A phenylalanine in a loop of the target sits at the centre of this binding site, where both chains of an antibody Fv meet around its ring. The target is a DUF3658 domain-containing protein from Pseudomonadota, possibly just one domain of it.

Target sequence: MSSTDALDNFILDAVDSSWQKVAMVVAKAITDQGLEFPKSEDDAEFVASRIRLLVQAGHLEAAGDVSNWRFSEIRRAAISAGAA

Starting Fv: VH: EVQLQESGPSLVKPSQTLSLTCSVTGDSITDNIWSWIRKFPGNKLEYMGYILNERLIFYHPSLKSRISITRDTSKNQHYLQLSSVTTEDTATYYCANEDDGYWGEGTLVTVSA VL: DIVLTQSPATLSVTPGDSVSLSCRASQSVSRYLHWYQQKSHESPRLLIKYATELQSGIPSRFSGSGSGTDFTLSINSVETEDFGMYFCQQLSTDLITFGGGTKLEIK

Here is the predicted structure of the unmutated complex.
């Protein structure tokens, strides 16, 4: 499937129910050797845009506005949480 | 237990480069975001920047022309360099972990002729 | 630059009092405001993230409220270990700034 799907899955696999810095997830994604990124864009900004879409889609929750991703946090949305 | 300790010269002459080391024990520096903050005389705080890795470094725009933050993962250390210092750069310098809120004890650096 | 104005500059209280510390921003910072405590001879510690989120390990007598330009740090029943300096910090833009601080001192 697309490289975008692989990136979205990477992000979702990297984020659990604990608050995590968006910048950390971005850094892990841009240094992963198995992910591909559009040549016409900043890799970090591209990852941040996918995170923003996953928040908008309800898969992730944000603390702070993910548009200022260098200082915001995310976690998995509580809707998908079963019992621990 | 995570501990951070700043080290470097306490006295620097104007126009020189201020160089500080943050030594981290109890955790790997590759797993966190590491920042530098300074506190001026009179209790004014200034955020200087952070490093996550070599591809993701943030510098406060007010310092962008003079600041460099780097790391050495084999030594578990990160570093601050501030070039062309003046007496107005006299401050207590702290390194900190952004994720967990651990701060070093701070080190006073005086810029004086 | 976004200026953060903290008031009062000094607040003198007796242990057991409940207090509120103000931080006002010169323009909206939404919820991108943190609160720090710094006691004499100690490094600052983070109390509140994103205006309202209590940092792990911080006593529940601390709370934060507000959004936009007006923010409050509240301490319910001040304890002797709470005396010191309190700073707000905004992170709504890359030009991160701190407030000038409020000194909480024993009356």
């Amino acid at each position: 499937m697309s490289s975008t799907d692989a990136l979205d899955n990477f992000i979702l696999d990297a984020v659990d129910s604990s608050w995590q810095k968006v910048a950390m997830v971005v850094a892990k994604a841009i240094t992963d050797q198995g992910l591909e990124f559009p040549k016409s864009e900043d890799d970090a900004e591209f990852v941040a845009s996918r995170i923003r879409l996953l928040v908008q889609a309800g898969h992730l929750e944000a603390a702070g506005d993910v548009s200022n991703w260098r200082f915001s946090e995310i976690r998995r949305a509580a809707i998908s949480a079963g019992a621990a | 237990e995570v501990q951070l300790q700043e080290s470097g010269p306490s006295l620097v002459k104007p126009s020189q480069t201020l160089s500080l080391t943050c030594s981290v024990t109890g955790d790997s520096i590759t797993d966190n975001i590491w920042s530098w903050i300074r506190k001026f005389p009179g209790n004014k705080l200034e955020y200087m920047g952070y490093i996550l890795n070599e591809r993701l470094i943030f510098y406060h725009p007010s310092l962008k022309s003079r600041i460099s933050i780097t790391r050495d993962t084999s030594k578990n250390q990160h570093y601050l360099q501030l070039s062309s210092v003046t007496t107005e750069d006299t401050a207590t310098y702290y390194c900190a972990n952004e994720d967990d809120g651990y701060w070093g004890e701070g080190t006073l650096v005086t810029v004086s002729a | 630059d976004i200026v953060l104005t903290q008031s009062p500059a000094t607040l003198s209280v007796t242990p057991g009092d409940s207090v509120s510390l103000s931080c006002r921003a010169s323009q909206s910072v939404s919820r991108y405001l943190h609160w720090y405590q710094q006691k004499s001879h100690e490094s600052p510690r983070l109390l509140i993230k994103y205006a309202t989120e209590l940092q792990s390990g911080i006593p529940s007598r601390f709370s934060g409220s507000g959004s936009g330009t007006d923010f409050t740090l509240s301490i319910n029943s001040v304890e002797t270990e709470d005396f010191g300096m309190y700073f707000c910090q905004q992170l709504s833009t890359d030009l991160i700034t701190f407030g000038g601080g409020t000194k909480l001192e024993i009356k």

All structures and effects here are computed by comparing predicted interfaces, and none is measured. H: and L: mark the binder's heavy and light chains, each numbered sequentially, and residues without a prefix belong to the target.

That phenylalanine, Phe71, starts out surrounded by H:Tyr47, H:Tyr50, H:Phe58, L:Leu91 and L:Ile96. CDR-H2 also covers a helical face running from Ala23 to Ile30, while the light chain meets Gly64, Asp65, Asn68 and Glu73. Each candidate is made from and compared with the reference, the best design so far, which is initially the starting Fv.

If the reference acquires L:p.Arg31Asn, which way does binding move?

Prediction: Probably nowhere. The arginine in CDR-L1 has no lasting contact with the target, and the shorter, neutral asparagine only grazes Gly64. Little seems to depend on the positive charge here, and the reference is unchanged.

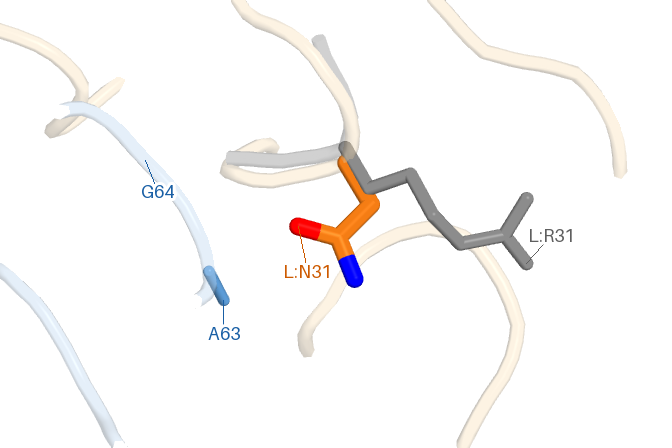
L:p.Arg31Asn near Ala63 and Gly64, with the old side chain in gray, the new one in orange and target residues in blue. Each close-up shows one of several predicted models, with close polar atoms joined by dashes; a bond that most other predictions lack is treated as absent in the text.

Does the H:p.Asp99Pro candidate hold the target more tightly?

Prediction: Seemingly not; its grip loosens sharply. The CDR-H3 aspartate lightly touches Lys21 and Met24, and the mutant cannot be placed reliably on the target. Proline removes a negative charge near a lysine and restricts the backbone of a very short loop, either of which could explain the loss.

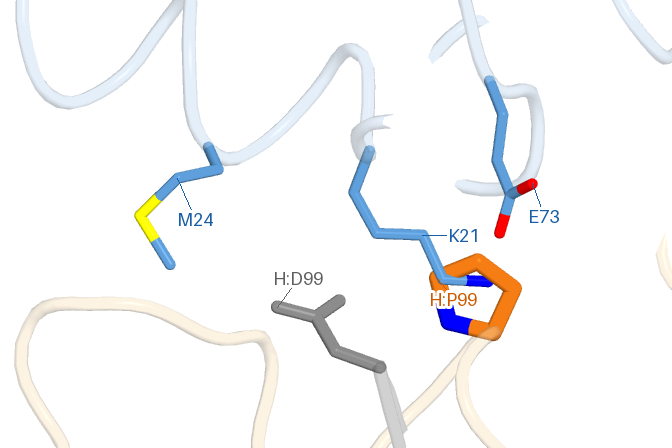
H:p.Asp99Pro with Lys21, Met24 and Glu73.

Where does H:p.Glu98Lys stand relative to the reference?

Prediction: Far behind. This CDR-H3 glutamate also just brushes Lys21, and no dependable binding arrangement emerges after the mutation. Reversing the charge puts one lysine near another, so repulsion is a plausible cause.

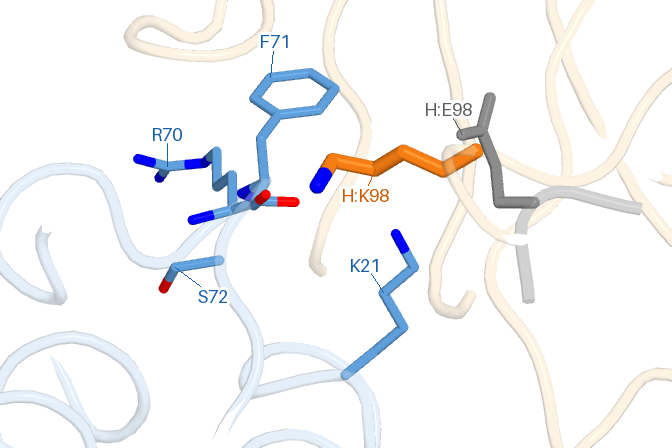
H:p.Glu98Lys with Lys21, Arg70, Phe71 and Ser72.

Suppose the reference takes on H:p.Trp34Leu + L:p.Asp94Ser. Which way does binding go?

Prediction: Steeply downward, most likely. H:Trp34 in CDR-H1 has no steady target contact, and L:Asp94 in CDR-L3 only skims Asn68, so the contacts do not explain the drop. The candidate's placement is uncertain. The tryptophan may support the heavy chain's loops from within, but neither mutation is tested alone.

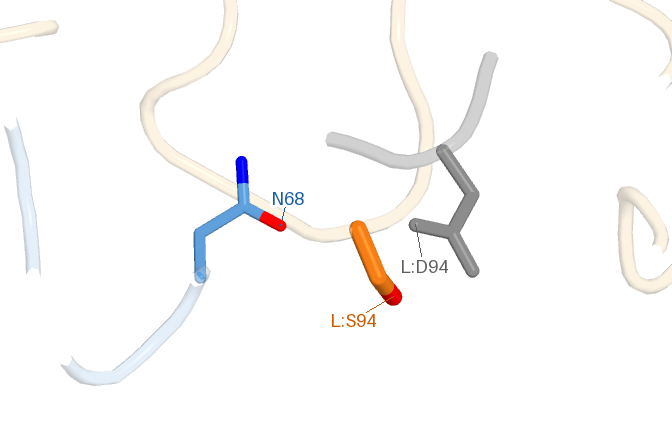
L:p.Asp94Ser, one of the two mutations, beside Asn68.

Does H:p.Phe58Trp give a firmer hold on the target?

Prediction: Seemingly not; the hold weakens. The CDR-H2 phenylalanine lies against Arg70 and Phe71, whereas the tryptophan version has no trustworthy modelled complex. Both side chains are aromatic, which suggests that the larger double ring is a poor fit for this space.

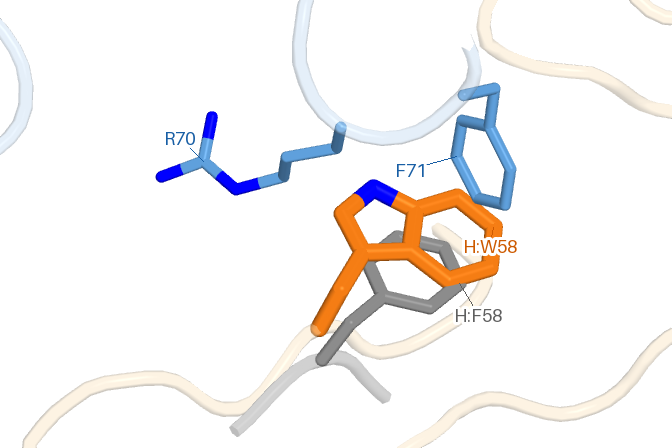
H:p.Phe58Trp with Arg70 and Phe71.

How does H:p.Asp100Tyr + L:p.Thr52Ser compare with the reference?

Prediction: Level with it. Neither position, in CDR-H3 and CDR-L2 respectively, engages the target consistently before or after. An added aromatic ring offers little if it has nothing to rest against, and the pair is not kept.

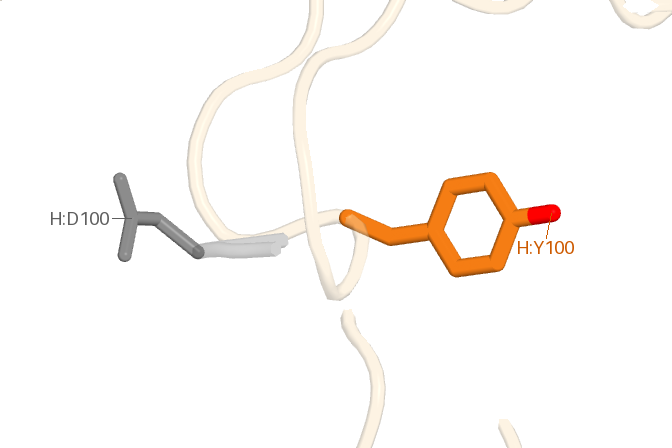
H:p.Asp100Tyr, with no target residue close enough to be drawn.

What happens to binding if the reference acquires H:p.Arg55Gly?

Prediction: It most likely falls a long way. This CDR-H2 arginine forms a salt bridge with Asp43, lies against Ile30 and hydrogen-bonds to that residue's backbone. Glycine has no side chain to do these jobs and makes the loop more flexible. The mutant's position is unresolved, consistent with the loss of an anchor.

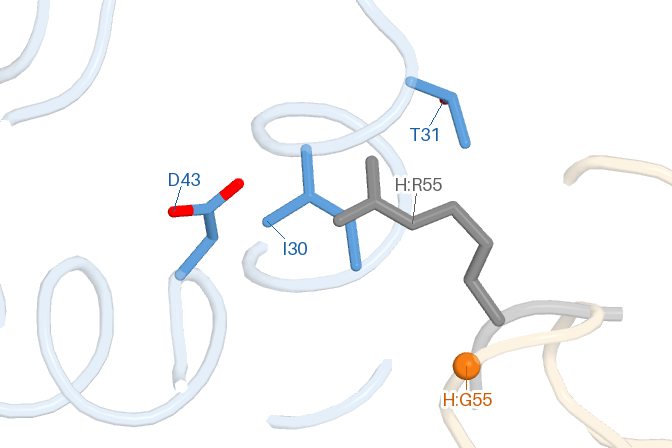
H:p.Arg55Gly with Ile30, Thr31 and Asp43.

Is the target held more tightly with L:p.Ile96Phe?

Prediction: Apparently not; the grip slackens. The CDR-L3 isoleucine forms part of the pocket around Phe71. A phenylalanine could in principle stack with that ring, but the model finds no convincing fit. The extra bulk may crowd a pocket already lined with aromatics.

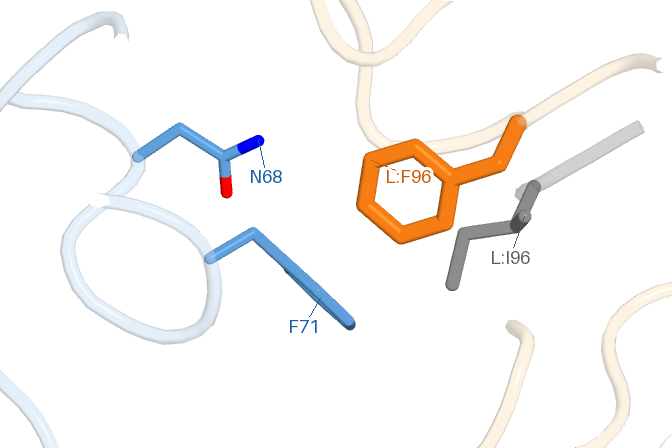
L:p.Ile96Phe with Asn68 and Phe71.

Where does H:p.Leu52Phe rank against the reference?

Prediction: Behind it. The CDR-H2 leucine rests on Ala23, Met24 and Ala27 of the target helix, and with phenylalanine the docking becomes doubtful. Small alanine side chains let a partner come close to a helix, and a broad, rigid ring may prevent that approach.

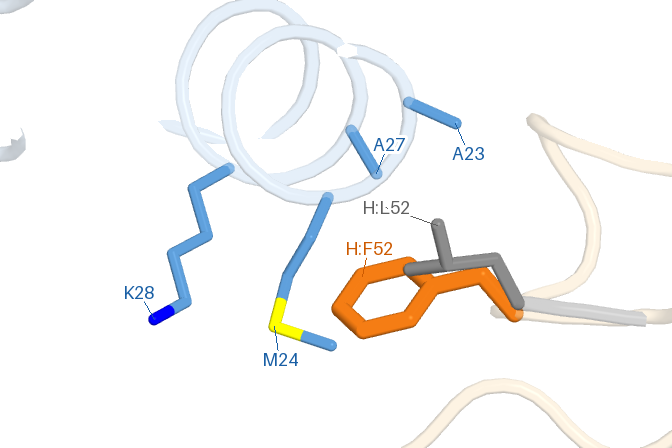
H:p.Leu52Phe with Ala23, Met24, Ala27 and Lys28.

If L:p.Leu91Lys enters the reference, where does binding head?

Prediction: It probably stays flat. Like the leucine, the lysine in CDR-L3 touches Phe71 and hydrogen-bonds to Asn68 through its own backbone. Elsewhere, H:Asp99 gains contact with Lys21. The backbone bond needs no particular side chain, and lysine's hydrocarbon stem can presumably stand in for leucine. The reference stays as it is.

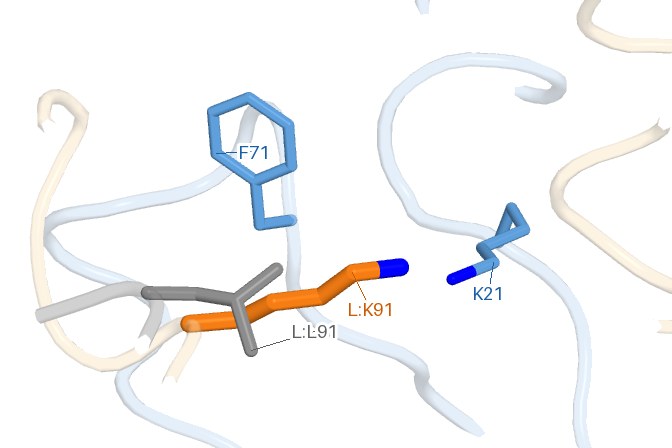
L:p.Leu91Lys with Lys21 and Phe71.

Does the H:p.Leu52Lys candidate grip the target more firmly?

Prediction: Seemingly not; it grips far more weakly. The leucine's contacts with Ala23, Met24 and Ala27 give way to a complex too uncertain to read. A long, charged side chain probably suits this nonpolar patch badly, since burying a charge without a partner is costly.

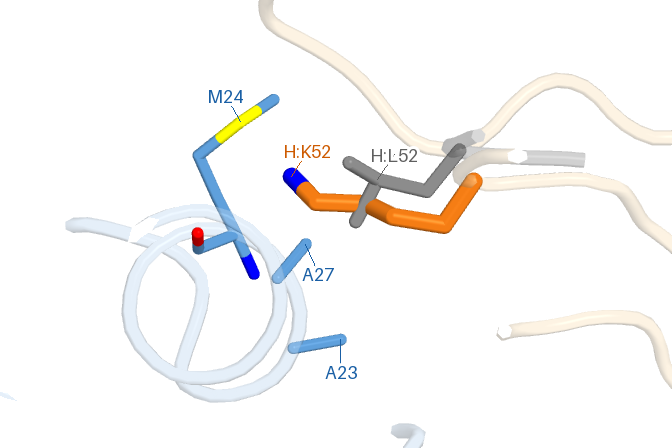
H:p.Leu52Lys with Ala23, Met24 and Ala27.

Where does L:p.Arg31Asn + L:p.Leu91Thr stand beside the reference?

Prediction: Ahead of it. L:Asn31 grazes Gly64 and Asp65, where the arginine had no steady contact. L:Thr91 keeps both the backbone bond to Asn68 and the contact with Phe71. Across the interface, H:Arg55 now reaches Thr31 and H:Leu56 reaches Ala23, so the Fv may be settling a little differently.

Because the asparagine alone makes no clear difference, the gain points to the compact threonine, acting either by itself or with the asparagine. Both mutations enter the reference.

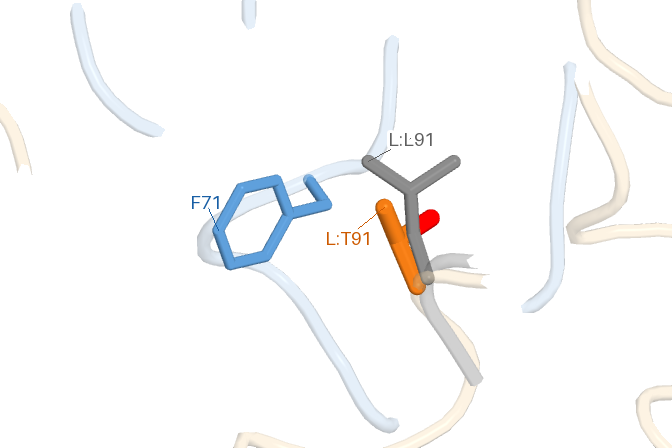
L:p.Leu91Thr, one of the two mutations, beside Phe71.

Should the reference acquire H:p.Asp31Pro + L:p.Tyr50Asn, which way would binding move?

Prediction: Far downward, most likely. H:Asp31 in CDR-H1 only brushes Met24. L:Tyr50 in CDR-L2 does much more, lying against Ala63 and Glu73 and hydrogen-bonding to the backbones of Phe71 and Glu73. The double mutant has no reliable placement. Asparagine lacks the tyrosine's reach and flat surface, but proline could also distort CDR-H1, and the two effects cannot be separated.

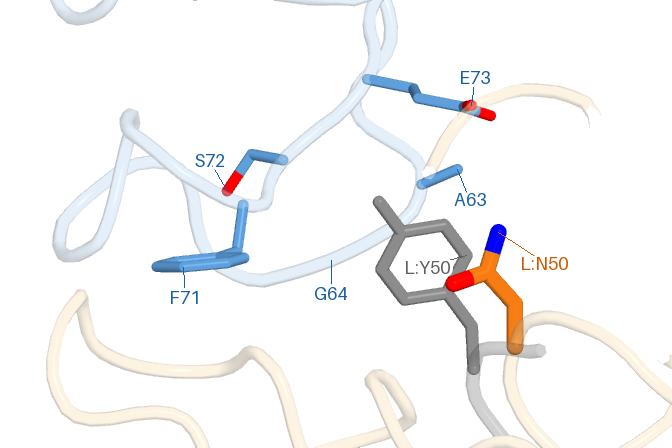
L:p.Tyr50Asn, one of the two mutations, with Ala63, Gly64, Phe71, Ser72 and Glu73.

Does L:p.Glu53Met tighten the hold on the target?

Prediction: Seemingly yes. The CDR-L2 glutamate makes only glancing contact with Trp19 and Ala63, while methionine settles against Trp19. A flexible, nonpolar side chain is likely a better partner for the indole ring than a carboxylate is. L:Tyr32 also gains a hydrogen bond to the Ser67 backbone while ceasing to press against Asp65, and L:Lys49 adds close contact with Glu73. This candidate becomes the reference.

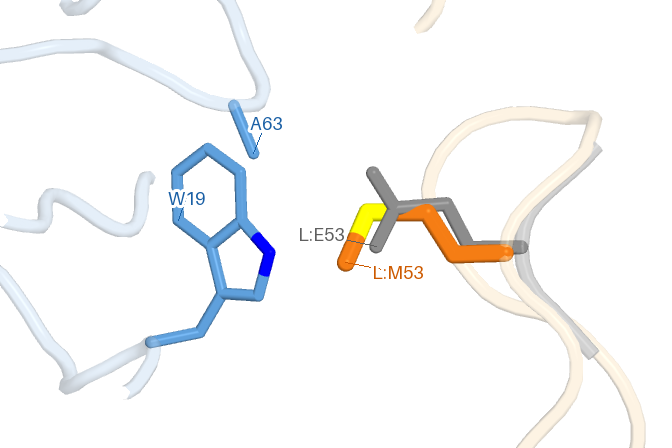
L:p.Glu53Met with Trp19 and Ala63.

How does H:p.Asp31Asn measure up to the reference?

Prediction: About level. Aspartate and asparagine both skim Met24, and H:Asp99 loses its contact with Lys21 at no evident cost. The negative charge at this CDR-H1 position appears dispensable, but removing it brings no gain, so the mutation is not kept.

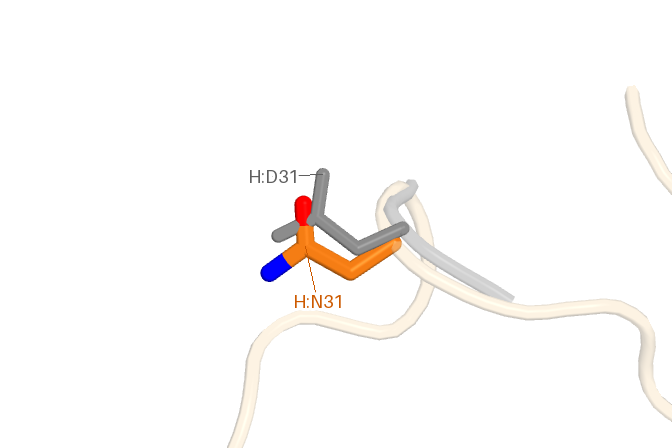
H:p.Asp31Asn, with no target residue close enough to be drawn.

If the reference acquires H:p.Leu52Val, which way does binding move?

Prediction: Strongly upward, most likely. Valine keeps the leucine's contacts with Ala23, Met24 and Ala27 despite being one carbon smaller. H:Ile33 now also meets Ala23 and Met24, and H:Tyr50 meets Ala23, although H:Asp99 loses contact with Lys21. The shorter side chain seems to let its neighbours close in on the helix, which fits the poorer predictions for phenylalanine and lysine here. The mutation is kept.

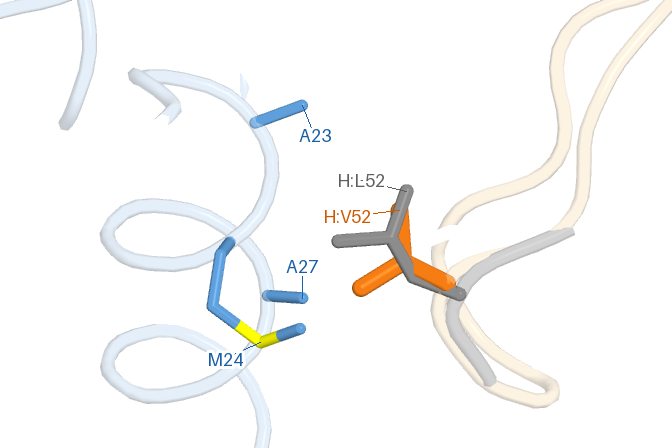
H:p.Leu52Val with Ala23, Met24 and Ala27.

The best design overall carries H:p.Leu52Val + L:p.Arg31Asn + L:p.Glu53Met + L:p.Leu91Thr. It is predicted to bind far better than the starting Fv, and its interface is modelled with confidence.

Final Fv: VH: EVQLQESGPSLVKPSQTLSLTCSVTGDSITDNIWSWIRKFPGNKLEYMGYIVNERLIFYHPSLKSRISITRDTSKNQHYLQLSSVTTEDTATYYCANEDDGYWGEGTLVTVSA VL: DIVLTQSPATLSVTPGDSVSLSCRASQSVSNYLHWYQQKSHESPRLLIKYATMLQSGIPSRFSGSGSGTDFTLSINSVETEDFGMYFCQQTSTDLITFGGGTKLEIK

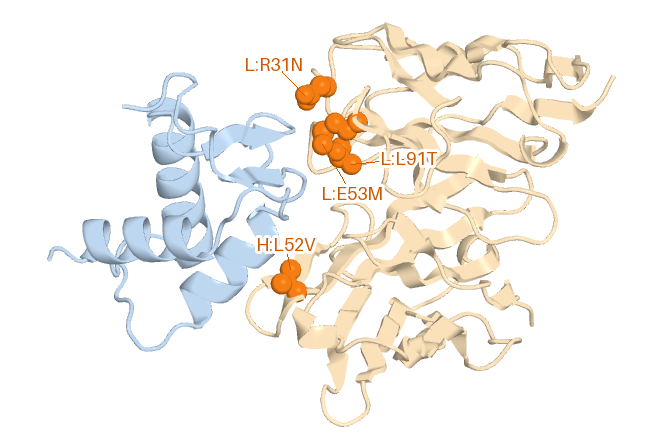
The whole final complex, with the target in pale blue, the binder in pale orange and the side chains that differ from the start as orange spheres.

For this target, the predictions favor a snug pocket around Phe71, with aromatic walls from H:Tyr47, H:Tyr50 and H:Phe58 and smaller side chains at L:Ile96 and L:Thr91, the latter adopted together with L:Asn31. On the helical patch of Ala23, Met24 and Ala27 they favor a short, nonpolar residue, H:Val52, flanked by H:Ile33 and H:Leu56. Beside Trp19 they favor the nonpolar L:Met53 over glutamate.

Polar contacts complete the modelled interface. H:Arg55 supplies the length and charge to reach Ile30 and Asp43, and L:Lys49 pairs with Glu73. L:Tyr32 hydrogen-bonds along the loop from Gly64 to Asn68, and L:Tyr50 bonds to the Phe71 backbone. Of these four, only the arginine is tested alone.

The predictions argue against enlarging H:Phe58 or L:Ile96, putting bulk or positive charge at heavy-chain position 52, and trimming H:Arg55 to glycine. They also favor keeping the acidic H:Glu98 and H:Asp99 near Lys21, where lysine and proline, respectively, are expected to cost a great deal even though the original contacts are light.